# Side-chain edits in a minibinder against ribosomal RNA small subunit methyltransferase G

The target was ribosomal RNA small subunit methyltransferase G from Helicobacter pylori. The site was a largely helical surface with adjoining loops, where aromatic and aliphatic side chains lay among polar and charged ones.

Target sequence: MNPLLQDYARILLEWNQTHNLSGARNLSELEPQITDALKPLEFVKDFKSCLDIGSGAGLPAIPLALEKPEAQFILLEPRVKRAAFLNYLKSVLPLNNIEIIKKRLEDYQNLLQVDLITSRAVASSSFLIEKSQRFLKDKGYFLFYKGEQLKNEIAYKTTECFMHQKRVYFYKSKESLC

Starting minibinder of 75 residues: MSRREMLRKRLKELFKKLRRLLKIAKDTGDNDEKSETYKQMADTLEEMLAIIKELGDKEGLREAQGYLMALFALN

Co-folded model of the target and the binder:
Amino acid sequence: MNPLLQDYARILLEWNQTHNLSGARNLSELEPQITDALKPLEFVKDFKSCLDIGSGAGLPAIPLALEKPEAQFILLEPRVKRAAFLNYLKSVLPLNNIEIIKKRLEDYQNLLQVDLITSRAVASSSFLIEKSQRFLKDKGYFLFYKGEQLKNEIAYKTTECFMHQKRVYFYKSKESLC
Amino acid sequence: MSRREMLRKRLKELFKKLRRLLKIAKDTGDNDEKSETYKQMADTLEEMLAIIKELGDKEGLREAQGYLMALFALN
């Protein structure tokens, strides 16, 4: 794990000791989550801009932003305490390529579109696509961190699903919506 | 006034504002006021952290982290 990812992990574990930012309580629980966040970089097309929906304590967006410093990331996180933590991370890590926006997806407005929309949030894939597709460029992709529940959320093609252990990375082009 | 002096002055103002907001958050019985105060605390911390990073102010960083932890401790 590169040194910046190690710094992110250390900070998140320190904060998890007294605050429930994520489910990981030690490095053995957190390291697989960071690996999971980065796995899609093995198959996704190159991107220069990303909107991450429901960024939480920074998974998957912070590992992605640290690994792709040339890409710009918008982190959408409506929970005040979580957004404050993300801004703290921006102040102590080299994350000049992120912007944190304290809004729900339903309240988010932006005329600029992105190449990639990511989410690990629990909201259904159909809801995420419906509410966010207007922010995605015509040749852009959705990338959702799902599991077995995906089949209950949306009709999908097998070519849109990338499997790793129990994770399903749902990678769907905007063009495929029509 | 130099840029560094302006930022230090602004940072002092933000720390004062944050102390007032924390007191309101602890004392208020009104959930709408509490929620709004949390938002203002987070916005204040965001500006403070940007200034602290530019100044390289390690003591300011520790103090801001303390207020962030206090925000997390509020219900």

Binding was never measured, and every structure and outcome described here came from computational prediction. Each variant was compared with its parent, the best design at that point, and its edits were carried forward only if it improved on that parent.

## 1. Phe72 to Asn

Changing Phe72 to Asn, in helix 3 of the binder, caused a large predicted loss. The phenylalanine had rested against the target's Trp15, His19, Leu21, Lys81 and Phe85, and its backbone had formed a hydrogen bond to Lys81. The variant adopted a different pose, in which Asn72 hydrogen-bonded to target Asn87 and the backbone of Ile100. A short polar amide was probably a poor match for the largely nonpolar pocket that the ring had filled.

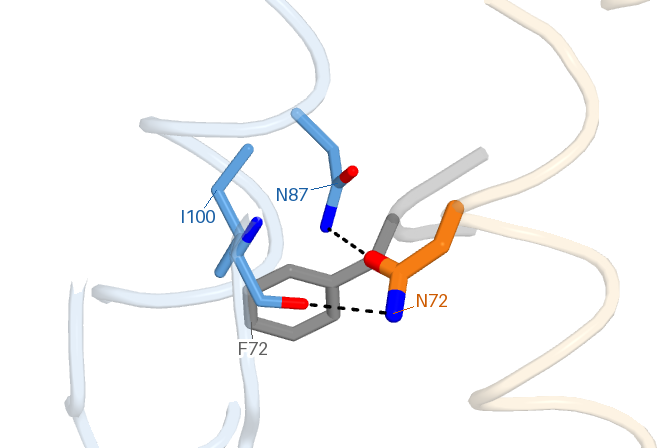
Phe72 to Asn with the parent overlaid on the variant's pose, showing the old side chain in gray, the new one in orange, and target Asn87 and Ile100 in blue. Each close-up shows one of several predicted models, with close polar atoms joined by dashes; the description keeps to bonds found in a majority of the models.

## 2. Phe72 to Leu

With Phe72 changed to Leu, predicted affinity stayed about the same. Leucine still reached the target's Trp15, His19, Leu21 and Lys81, although it gave up Phe85 and the backbone hydrogen bond. The pocket therefore seemed to need a sizeable hydrophobic group more than an aromatic ring. The parent kept Phe72.

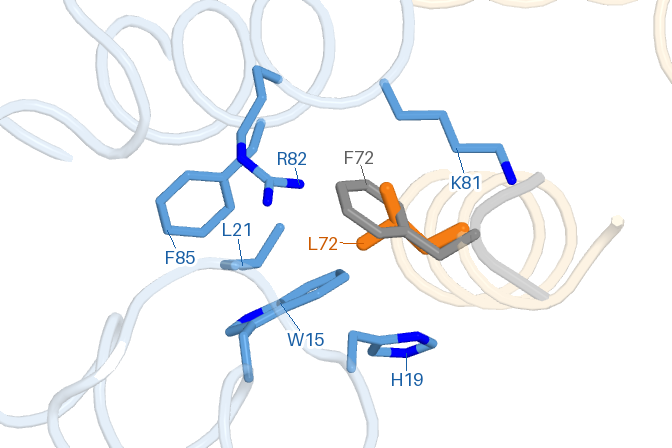
Phe72 to Leu among target Trp15, His19, Leu21, Lys81, Arg82 and Phe85.

## 3. Glu46 to Gln

The edit of Glu46 to Gln, in helix 2, came out level with the parent in the prediction and was not kept. Glutamate had lain against target Asn87 and formed a salt bridge with target Lys102. The similarly shaped but neutral glutamine retained only the Asn87 contact, while binder Lys39 came to rest on Lys102. The salt bridge apparently contributed little overall, as is common for ion pairs exposed to water.

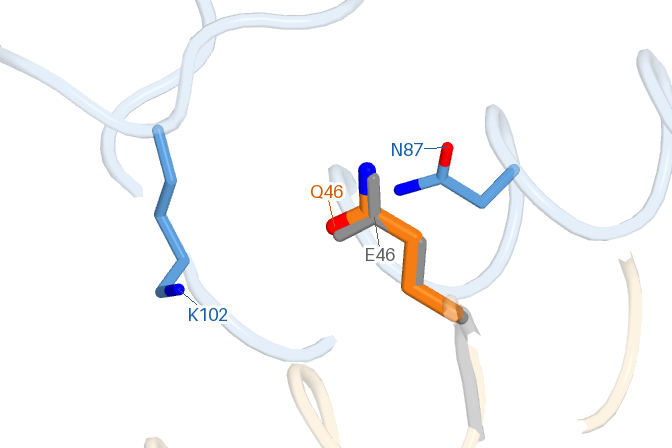
Glu46 to Gln beside target Asn87 and Lys102.

## 4. Leu71 to Glu

Predicted affinity decreased sharply when Leu71, in helix 3, was changed to Glu. The leucine had only grazed the target's Lys81 and Ala84, yet the variant could not be placed reliably on the target. Such light contacts did not explain so large an effect. One possibility was that a charge here disturbed the binder's own helical packing.

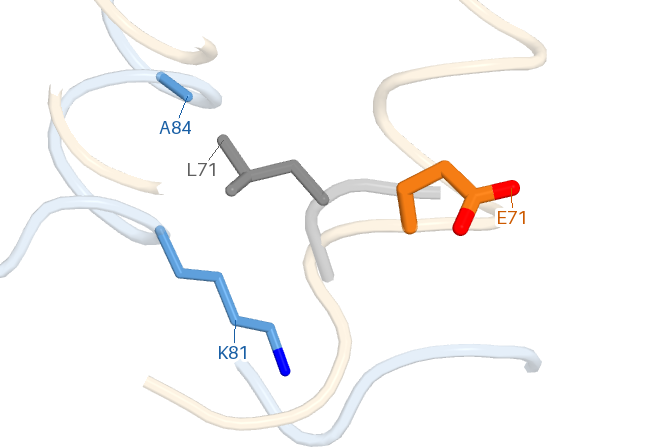
Leu71 to Glu near target Lys81 and Ala84.

## 5. Leu49 to Phe

Changing Leu49 to Phe, in helix 2, gave a large predicted gain. Both side chains lay against the same target residues, Asn87, Tyr88 and Ser91, so the gain involved no new partner for this position. The broad, flat ring probably covered the patch more fully and suited the aromatic Tyr88. This variant became the parent, and Phe49 was carried forward.

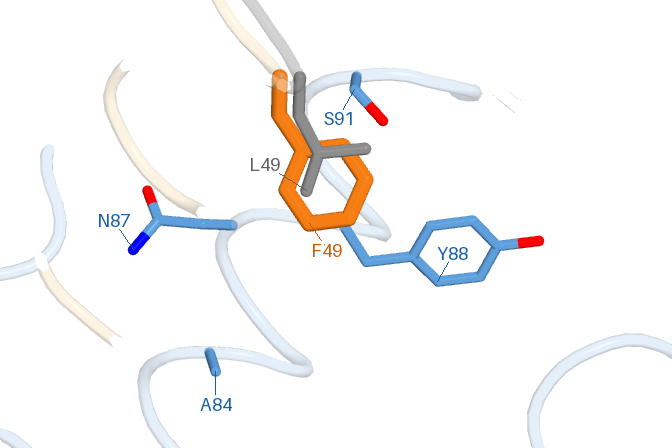
Leu49 to Phe with target Ala84, Asn87, Tyr88 and Ser91.

## 6. Leu68 to Trp

The variant carrying Leu68 to Trp, in helix 3, was expected to be a much weaker binder. Leucine had fitted among the target's Trp15, Ala84 and Tyr88, whereas tryptophan yielded no dependable arrangement of the complex. The space seemed closely matched to leucine, leaving too little room for an indole ring.

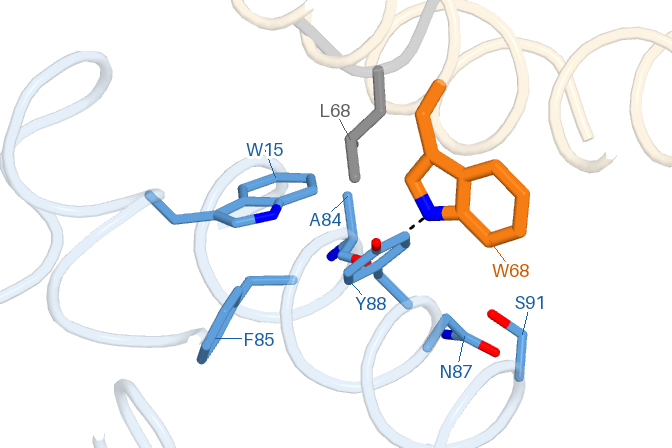
Leu68 to Trp with target Trp15, Ala84, Phe85, Asn87, Tyr88 and Ser91.

## 7. Leu74 to Glu

An edit of Leu74 to Glu, in the loop at the binder's C terminus, came out far behind in the prediction. The backbone of Leu74 had hydrogen-bonded to target Lys81, but glutamate hardly met that lysine despite its opposite charge. Lys81 also lost its contact with binder Tyr38 and its bond to the Phe72 backbone.

New contacts, from binder Gln65 and Met69 to target Glu14 and from binder Asn75 to Lys81, did not compensate. The edit may have unseated the end of the binder from its position around Lys81.

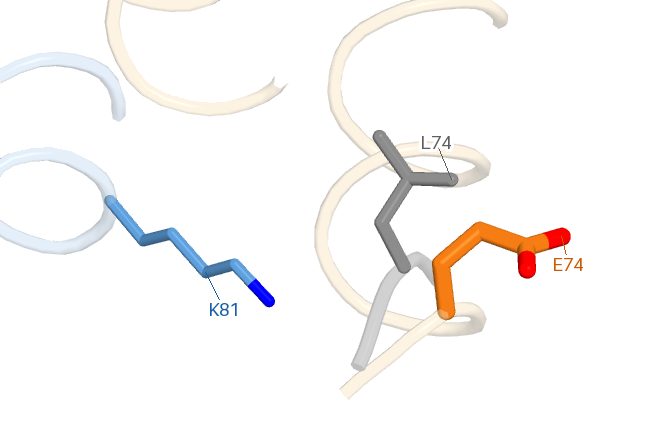
Leu74 to Glu beside target Lys81.

## 8. Ala42 to Val

A large predicted loss followed the change of Ala42 to Val in helix 2. Alanine had touched target Val80 and Lys102, while valine touched Val80 and Ala84. Binder Glu33 gained contacts with target Arg79 and Val80, but target Lys81 lost its packing with binder Tyr38 and its hydrogen bonds to the backbones of Leu71 and Phe72. The branched side chain probably shifted the binder on the surface, so that a small addition was felt well beyond its own position.

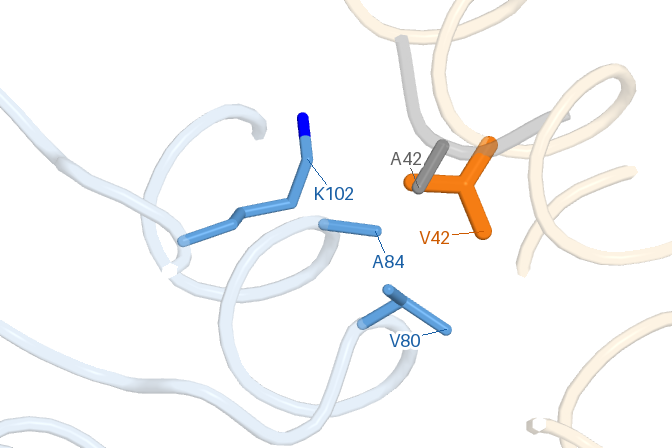
Ala42 to Val with target Val80, Ala84 and Lys102.

## 9. Phe72 to Leu alongside Phe49

Phe72 to Leu, now made in the parent containing Phe49, again left predicted affinity essentially unchanged. Leucine contacted the target's Trp15, His19 and Lys81 but missed Leu21 and Phe85. The backbone bonds from binder positions 71 and 72 to Lys81 disappeared, while binder Gln65 gained a contact with Trp15. The pocket thus tolerated a smaller hydrophobic residue in both backgrounds, though Phe72 was retained.

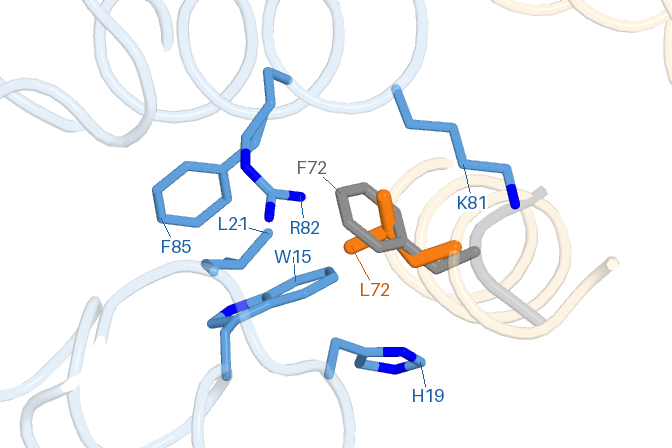
Phe72 to Leu with target Trp15, His19, Leu21, Lys81, Arg82 and Phe85.

## 10. Glu46 to Thr

Changing Glu46 to Thr decreased predicted affinity. Threonine stayed against target Asn87 and added a hydrogen bond to it, but lacked the salt bridge to target Lys102. Elsewhere, binder Gln65 gained a hydrogen bond to target Glu14, and the Phe72 backbone lost its bond to target Lys81. Because glutamine had shed the same salt bridge without penalty, a likelier cause was threonine's branching next to the backbone, which suits helices poorly.

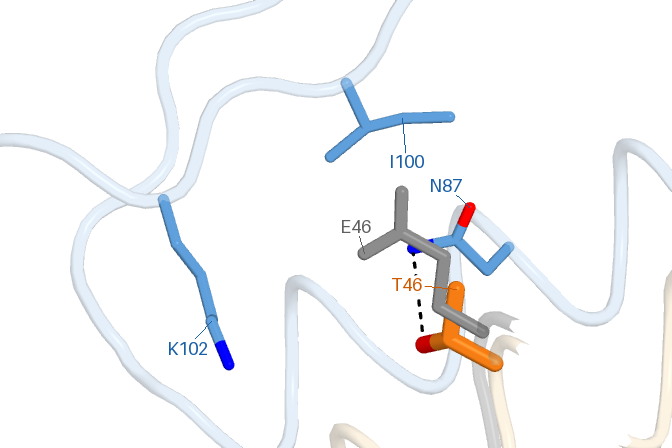
Glu46 to Thr with target Asn87, Ile100 and Lys102.

## 11. Tyr38 to Gln and Gln65 to Lys

This variant combined Tyr38 to Gln in helix 2 with Gln65 to Lys in helix 3, and it came out ahead in the prediction. Tyr38 had leaned on target Lys81, whereas Gln38 only brushed Val80 and Lys81. At binder position 65, lysine preserved the packing against target Tyr88 and exchanged a hydrogen bond to that residue for a salt bridge with target Glu14.

Lysine plausibly suited the spot, since its hydrocarbon stem could lie on the ring while its charged tip reached the acid. Neither edit was tested alone, however, so the gain belonged to the pair. Both were carried into the new parent.

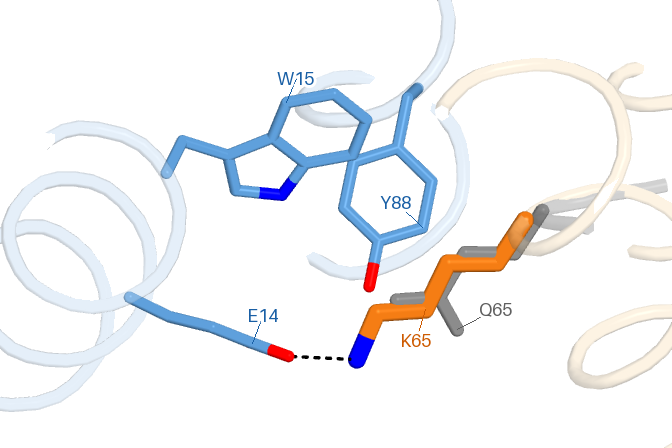
Gln65 to Lys with target Glu14, Trp15 and Tyr88.

## 12. Phe72 to Gln

With Phe72 changed to Gln, the design was expected to be a weaker binder. Glutamine touched the target's Trp15, His19 and Lys81 and hydrogen-bonded to the Lys81 backbone, but did not reach Leu21 or Phe85. Binder Ala42, Phe49 and Leu61 also lost contact with target Val80, Asn87 and Tyr88, respectively. As with asparagine, a polar amide seemed unable to replace a hydrophobic group here.

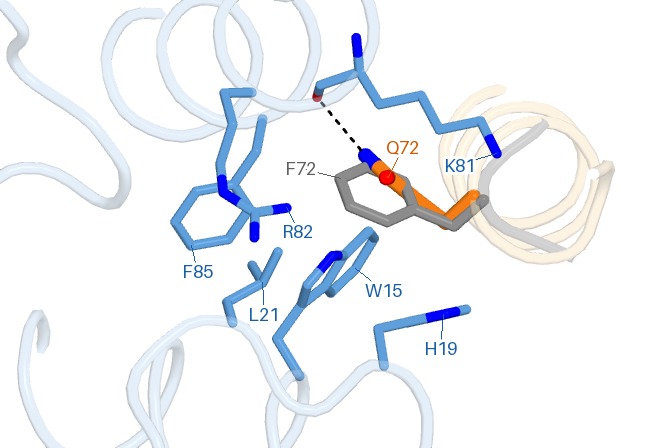
Phe72 to Gln among target Trp15, His19, Leu21, Lys81, Arg82 and Phe85.

## 13. Ala42 to Lys and Leu71 to Ile

Together, Ala42 to Lys and Leu71 to Ile produced a large predicted loss. In the parent, Ala42 had touched target Val80, and Leu71 had met target Lys81 through packing and a backbone hydrogen bond. The variant sat differently on the target, with Lys42 just skimming target Asn87 and Ile71 making no consistent contact. Crowding at position 42 or altered branching at position 71 could have been responsible, and the paired edits did not separate the two.

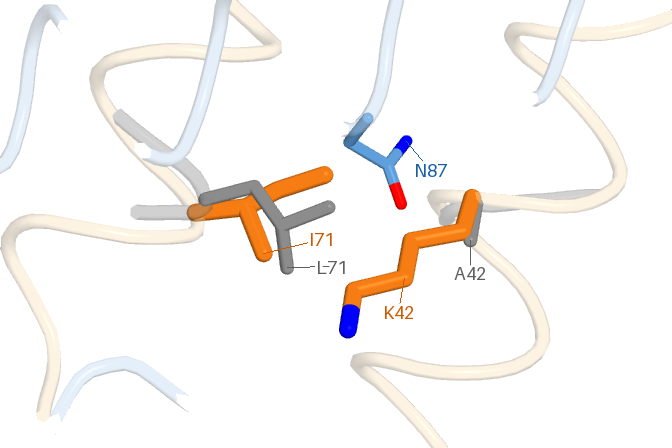
Ala42 to Lys and Leu71 to Ile near target Asn87, with the parent overlaid on the variant's pose.

## 14. Leu68 to Gln

The Leu68 to Gln variant fell far behind its parent in the prediction. Without leucine between the target's Trp15, Ala84 and Tyr88, no well-defined complex emerged. Burying an amide in this nonpolar space was probably costly. Taken with the tryptophan variant, the result suggested that the position required both moderate size and hydrophobic character.

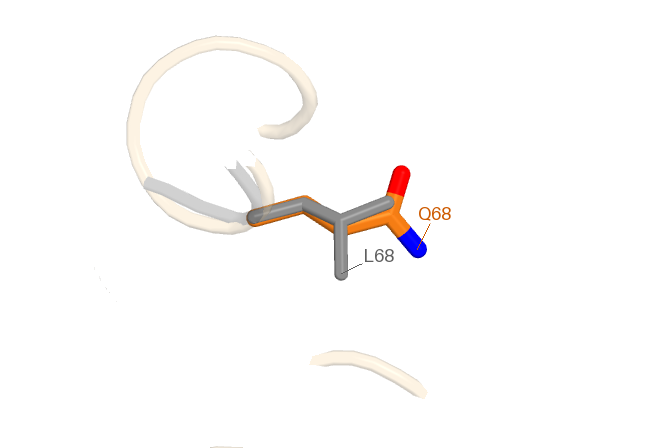
Leu68 to Gln with the parent overlaid on the variant's pose and no target residue near enough to be drawn.

## 15. Ala42 to Gln

Predicted affinity decreased when Ala42 was changed to Gln. Alanine had touched only target Val80, while glutamine also reached Ala83, Ala84 and Lys102 and hydrogen-bonded to the last. Meanwhile, binder Leu71 lost both its packing and its backbone bond with target Lys81. Additional local contacts thus did not ensure a better design. As with valine, the larger side chain may have kept helix 2 from settling closely on the target.

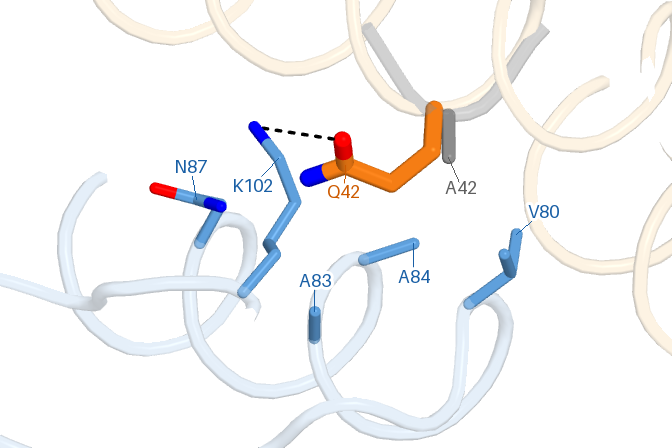
Ala42 to Gln with target Val80, Ala83, Ala84, Asn87 and Lys102.

## 16. Glu46 to Ala

Changing Glu46 to Ala brought a slight predicted gain, and the edit was kept. Alanine remained against target Asn87 without the salt bridge to Lys102. Binder Ala42 lost its contact with target Val80, and Leu71 lost its contacts with target Lys81, so the contacts offered no explanation for the gain. Alanine's strong preference for helices may have helped, which would also fit the neutral result with glutamine and the loss with threonine.

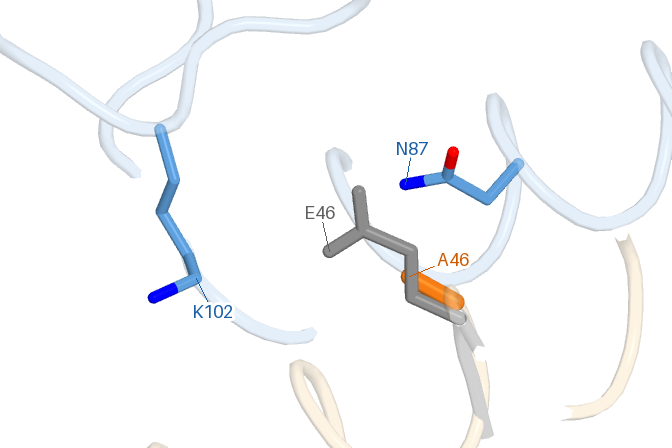
Glu46 to Ala beside target Asn87 and Lys102.

## The final design and the target's preferences

The best design was variant 16, which carried Tyr38 to Gln, Glu46 to Ala, Leu49 to Phe and Gln65 to Lys. It was expected to be a much stronger binder than the starting design, and its interface was predicted with confidence.

Final sequence: MSRREMLRKRLKELFKKLRRLLKIAKDTGDNDEKSETQKQMADTLAEMFAIIKELGDKEGLREAKGYLMALFALN

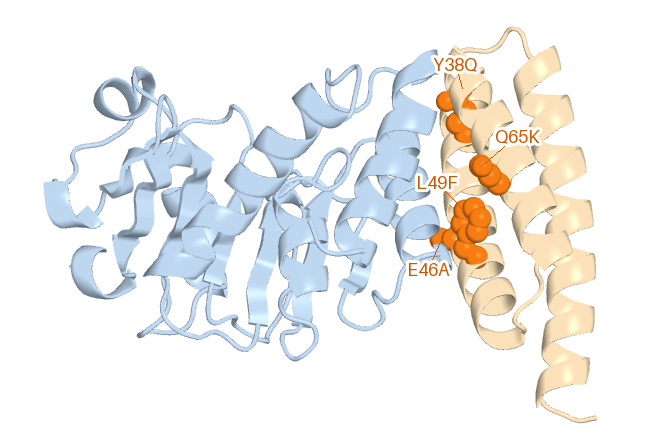
The whole final complex, with the target in pale blue, the binder in pale orange and the side chains that differ from the start as orange spheres.

The predictions favored an interface built on three hydrophobic binder positions: phenylalanine at 49 against target Asn87, Tyr88 and Ser91; leucine at 68 between target Trp15, Ala84 and Tyr88; and phenylalanine or leucine at 72 beside target Trp15, His19 and Lys81. They also favored alanine at 42 and, slightly, at 46. Gln38 and Lys65 were favored as a pair, with the lysine reaching target Glu14.

Around this core, the binder's backbone at 72 and 74 hydrogen-bonded to target Lys81. Binder Asp43 paired with target Lys102, Lys53 bonded to target Asn96 and the nearby backbone, and Leu61 and Met69 added nonpolar contacts, although these four positions were never varied.

The predictions argued against polar amides at binder positions 68 and 72, a bulky ring at 68, larger side chains at 42, threonine at 46, and glutamate in place of leucine at 71 or 74. Overall, they favored well-fitted hydrophobic side chains over new hydrogen bonds that came at the expense of fit.